The target was the glycine cleavage system H protein from Carnobacteriaceae: MTEKKRYYTEEHEWVEIIEGNTARVGITEHAQEQLGDIVFVDYTSDLQEVAVGDDIVTVESVKSVSDVYAPVSGTVTKQNEQLADAPETVNVSAMDQGWMIEMEISDPSELKHLMDEEAYQAFLAEEEA

The starting design was a 63-residue minibinder: SSLREAYRQWLREQIREHLRGMREALAEYEASEDKSEETFERYAERFMEPAERMMEFRRLLRQ

The site on the target comprised strand residues V39, F40, V41, D42, T58, E60, S61 and V65, loop residues Y43, V62, K63 and S64, and helical residues L83, A84, D85 and P87. It offered nonpolar side chains alongside acidic ones. All structures and outcomes here were computed, and none was confirmed by experiment. The starting binder, which had no reliable placement on the target, served as the initial working design.

Candidate 1 changed M to R at position 55 and R to Y at position 58, and its predicted affinity slipped. Both positions lay in the binder's second helix. Neither version could be placed with confidence, so no contact explained the decline.

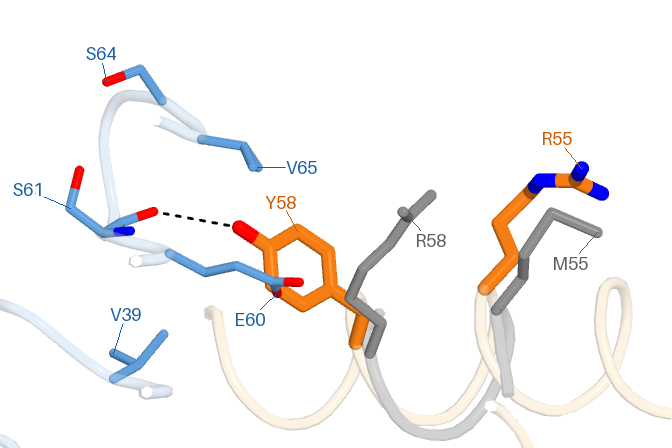
M to R at 55 and R to Y at 58 near target V39, E60 and S61, with old side chains gray, new ones orange and target residues blue. Dashes in these pictures mark polar contacts in a single prediction; only those that persist from model to model count as bonds in the text.

For candidate 2, carrying L to I at position 19 in the first helix and R to Y at position 58, predicted association was disfavored relative to the working design. Isoleucine moved a branch closer to the backbone, but the binding geometry remained too uncertain to interpret.

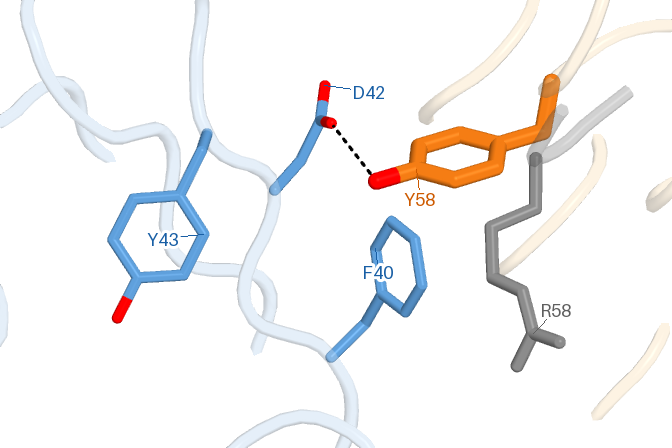
R to Y at 58, with target F40, D42 and Y43.

Candidate 3 combined M to L at position 54 with R to Y at position 58, which the model estimated to diminish binding. Position 54, in the second helix, stayed nonpolar, and again no dependable arrangement emerged.

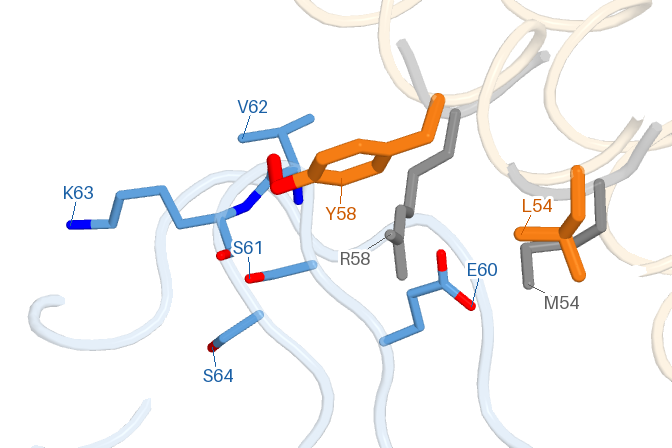
M to L at 54 and R to Y at 58, with target residues E60 through S64.

With A to Y at position 51 and R to Y at position 58 in place, candidate 4 was predicted to engage the target far better than the working design. The binder now had a defined placement, with its Y58 against target V39, a reasonable pairing of an aromatic ring and a nonpolar side chain. Y51, also in the second helix, made no consistent target contact. Since Y58 had not sufficed in the earlier combinations, Y51 may have helped indirectly, though neither was tested alone. Both were carried forward in the new working design.

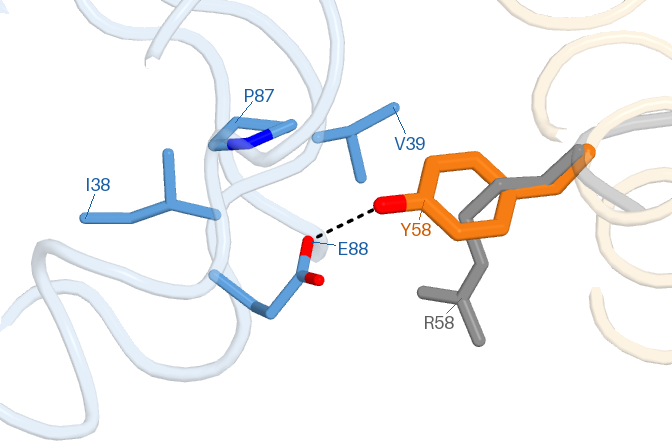
R to Y at 58, with target I38, V39, P87 and E88.

When candidate 5 changed R to L at position 23 and L to M at position 26, predicted affinity fell sharply. In the binder's first helix, R23 had formed a salt bridge with target E60, hydrogen bonded to the S61 backbone and rested against K63 and S64, while L26 had touched K63. Leucine could supply neither polar interaction, which may explain why the binder lost its defined placement.

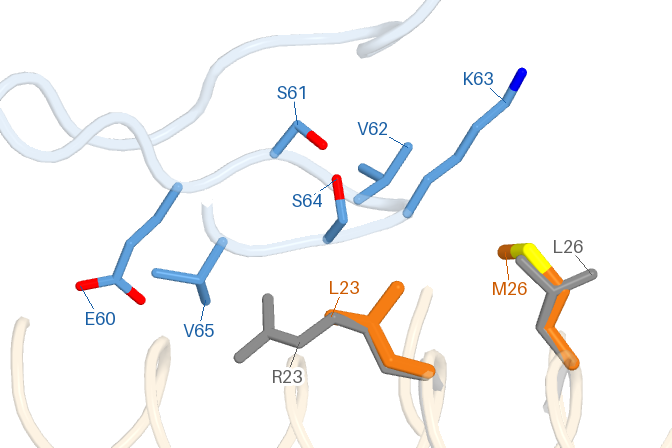
R to L at 23 and L to M at 26, beside target residues E60 through V65.

For candidate 6, with R to H at position 12 and R to F at position 16, modelled association was strongly disfavored. Both first-helix arginines had lain against target F40 and formed salt bridges with D42, and R16 had also paired with E60. Arginine can cover a ring with its long side chain while its charged tip reaches a carboxylate. Neither replacement offered that combination, and the placement became uncertain.

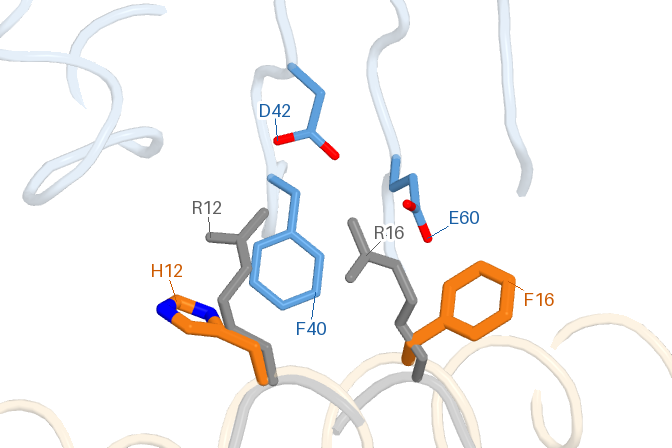
R to H at 12 and R to F at 16, with target F40, D42 and E60.

Candidate 7 introduced R to V at position 23 and L to I at position 26, and the model estimated much weaker binding. No reliable complex remained. Valine lacked the charge and reach to pair with target E60, and both new residues were beta-branched, which helices generally accommodate less well.

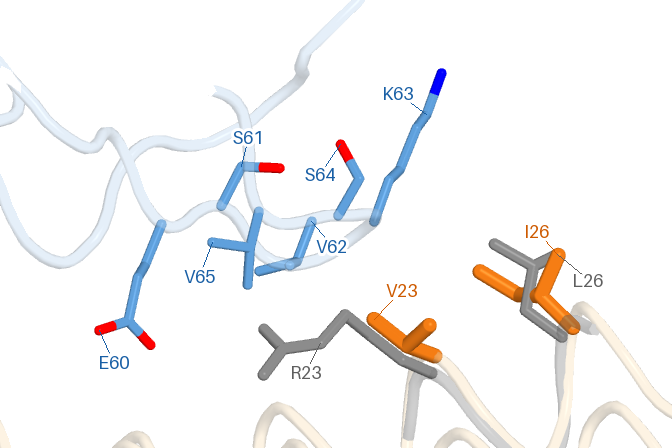
R to V at 23 and L to I at 26, near target E60, S61 and K63.

With R to E at position 12 and R to Y at position 23, candidate 8 was expected to engage the target far worse than the working design. Glutamate would put a negative charge near target D42, and tyrosine could not replace the salt bridge to E60. Either might have left the binder without a clear position.

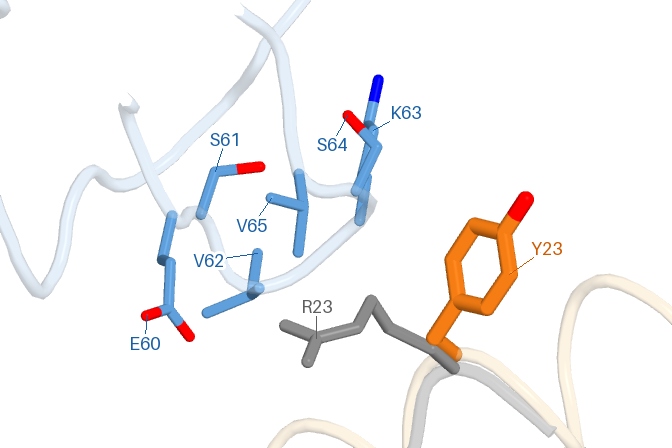
R to Y at 23, beside target residues E60 through V65.

Where R to N at position 8 accompanied R to L at position 23, in candidate 9, computed affinity dropped steeply. R8, in the binder's first helix, had formed a salt bridge with target D85. Two charge pairs were thus removed together, and the model could no longer settle on an arrangement.

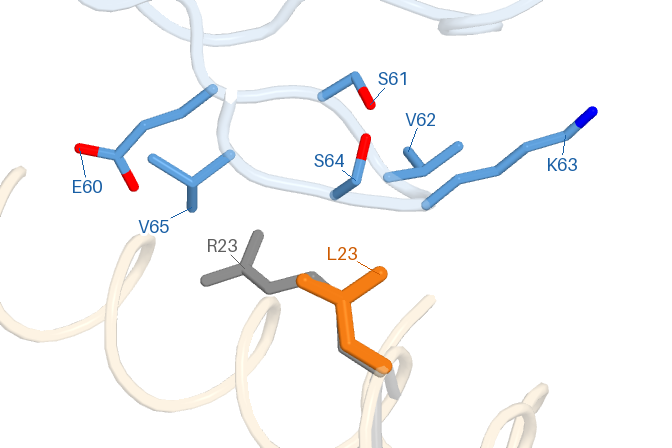
R to L at 23, near target E60, S61, K63 and S64.

For candidate 10, carrying R to E at position 23 and R to Y at position 62, predicted association was far less favorable. R62, near the end of the binder's second helix, had hydrogen bonded to the backbone of target V39, A84 and D85 and lain against D85 and P87. Tyrosine could hardly reproduce that network, and binder E23 would probably repel target E60. The placement was again unresolved.

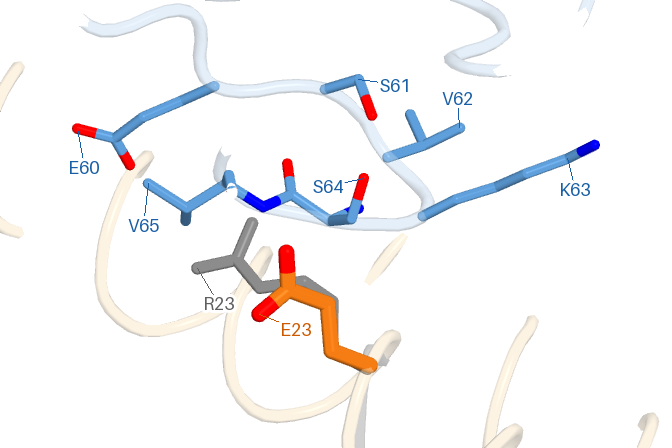
R to E at 23, with target E60 and the neighboring S61 through V65.

Candidate 11 changed R to Y at position 16 and L to Q at position 26, which the model estimated to diminish binding greatly. No trustworthy geometry survived. Like phenylalanine before it, tyrosine at 16 might have suited target F40, but it lacked the charge to pair with D42 and E60.

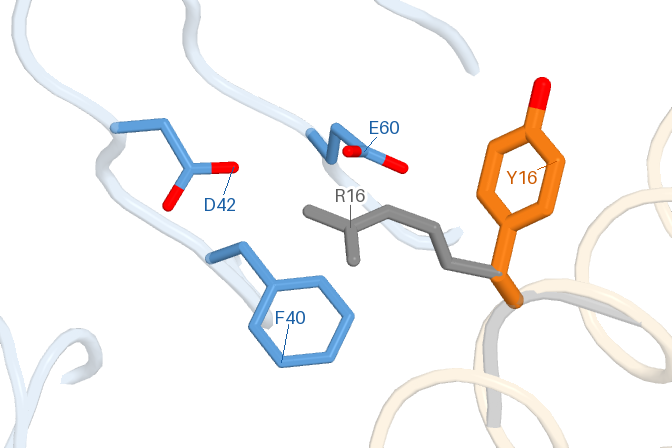
R to Y at 16, with target F40, D42 and E60.

With L to T at both positions 26 and 61, candidate 12 was predicted to engage the target much less well. Binder L26 had touched target K63, and L61, in the second helix, had only grazed F40. Neither threonine held a steady contact. Binder R62 gained a salt bridge with target E88 but lost its backbone hydrogen bonds to V39 and A84, and R8 lost its pairing with D85. The smaller, more polar residues seemed to have disturbed the wider interface.

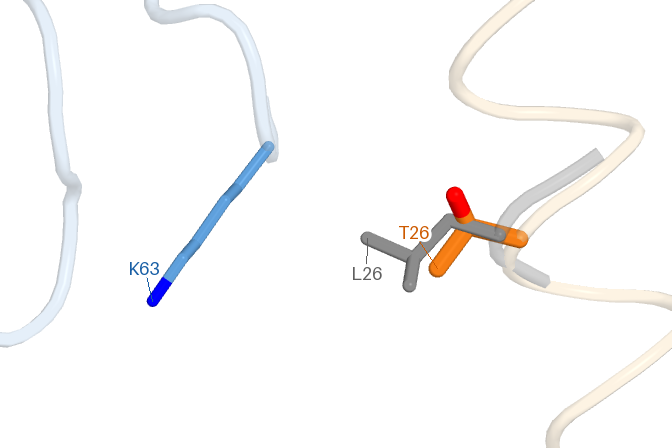
L to T at 26, with target K63.

When candidate 13 changed L to I at position 19 and M to R at position 55, predicted affinity climbed steeply. Binder L19 had touched target V39 and V62, whereas I19 fitted against V39, F40 and E60. M55 had made no steady contact, but R55 hydrogen bonded to the backbone of target A84 and D85, as suits a long side chain rich in donors. Binder M22 moved from V62 to V39, R12 traded packing on F40 for packing on D42 and a hydrogen bond to the Y43 backbone, and R8 gave up its salt bridge with D85.

Both substitutions entered the working design, and their contributions could not be separated. Each had appeared in a poorer candidate lacking Y51, suggesting that their value depended on context.

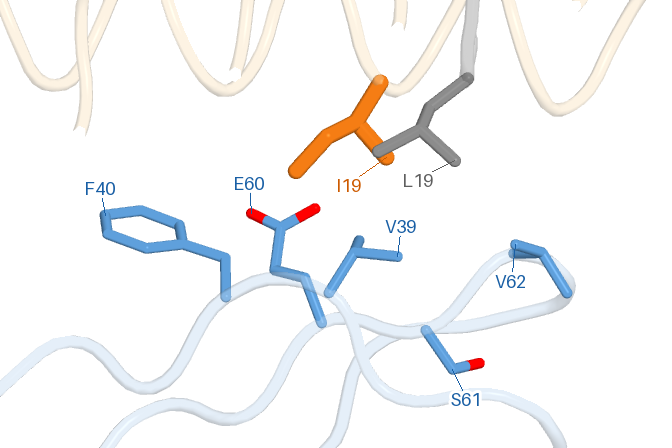
L to I at 19, with target V39, F40, E60, S61 and V62.

For candidate 14, with F to Y at position 47 and R to K at position 55, modelled association was strongly disfavored, although both changes were conservative. The binder's placement became unreliable. F47, in its second helix, had rested on target V62, where an added hydroxyl might fit poorly. Lysine kept the charge at 55 but lacked the broad guanidinium group that had reached the A84 and D85 backbone.

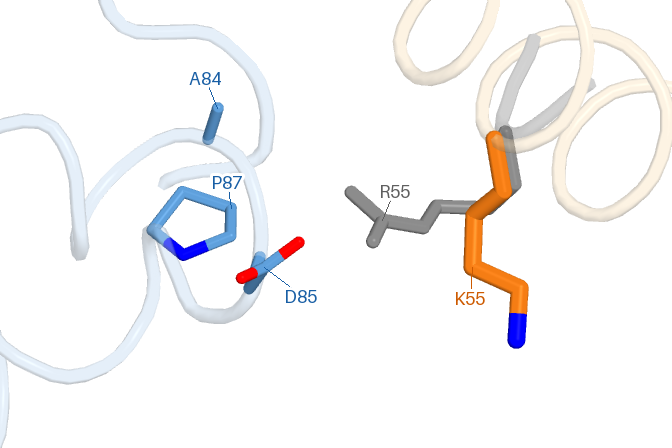
R to K at 55, with target A84, D85 and P87.

Candidate 15 introduced I to F at position 15 and R to F at position 16, and the model estimated a large loss of binding. Both first-helix residues had lain against target F40. Two rings may have crowded that spot, and the salt bridges to D42 and E60 were no longer possible. No clear arrangement was found.

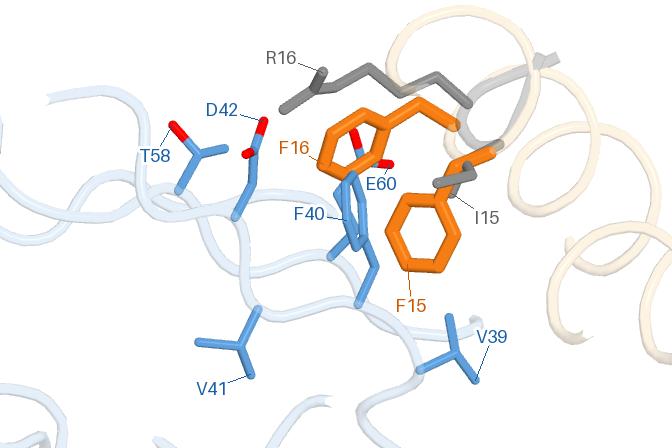
I to F at 15 and R to F at 16, near target F40, D42 and E60.

With R to V at position 55 and Y to M at position 58, candidate 16 was predicted to engage the target far worse. In the working design, Y58 had lain against target F40 and A84 and hydrogen bonded to the V41 backbone. M58 touched only V39, and V55 made no lasting contact. The binder shifted, with its I19 and M22 meeting target V62, I19 leaving F40, and R12 trading its D42 packing and Y43 hydrogen bond for F40. The lost backbone bonds had plausibly helped fix its orientation.

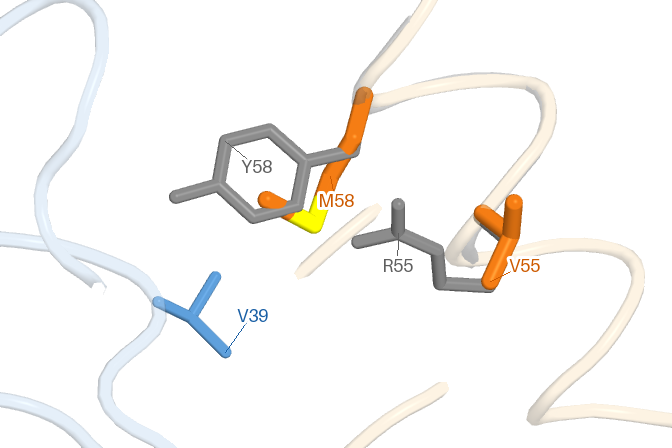
R to V at 55 and Y to M at 58, with target V39.

The best design overall was candidate 13, which carried I19, Y51, R55 and Y58 and was predicted to bind far better than the start, with a confidently modelled interface: SSLREAYRQWLREQIREHIRGMREALAEYEASEDKSEETFERYAERFMEPYERMREFYRLLRQ

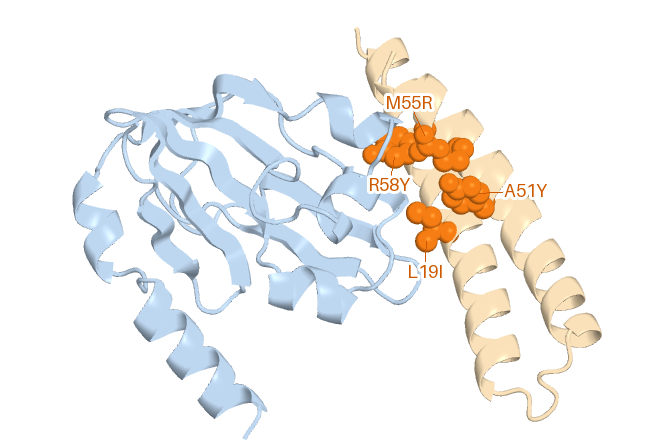
The final complex, with the target pale blue, the binder pale orange and side chains differing from the start as orange spheres.

The predictions favored a nonpolar center bordered by arginines. Binder I15, I19, M22, L26, F47, M54 and L61 covered target V39, F40 and V62. On the first helix, R12, R16 and R23 paired with target D42 and E60. On the second, R55 reached the A84 and D85 backbone, R62 paired with D85, and Y58 combined ring packing with a hydrogen bond to the V41 backbone. Y51 belonged to the favored combination, though its role remained unexplained.

The predictions disfavored neutral or acidic replacements for the arginines at 12, 16 and 23, lysine or valine at 55, methionine at 58, and threonines at 26 and 61. Because substitutions always came in pairs, these preferences were inferences, best supported at 16 and 23, where varied replacements repeatedly accompanied large predicted losses.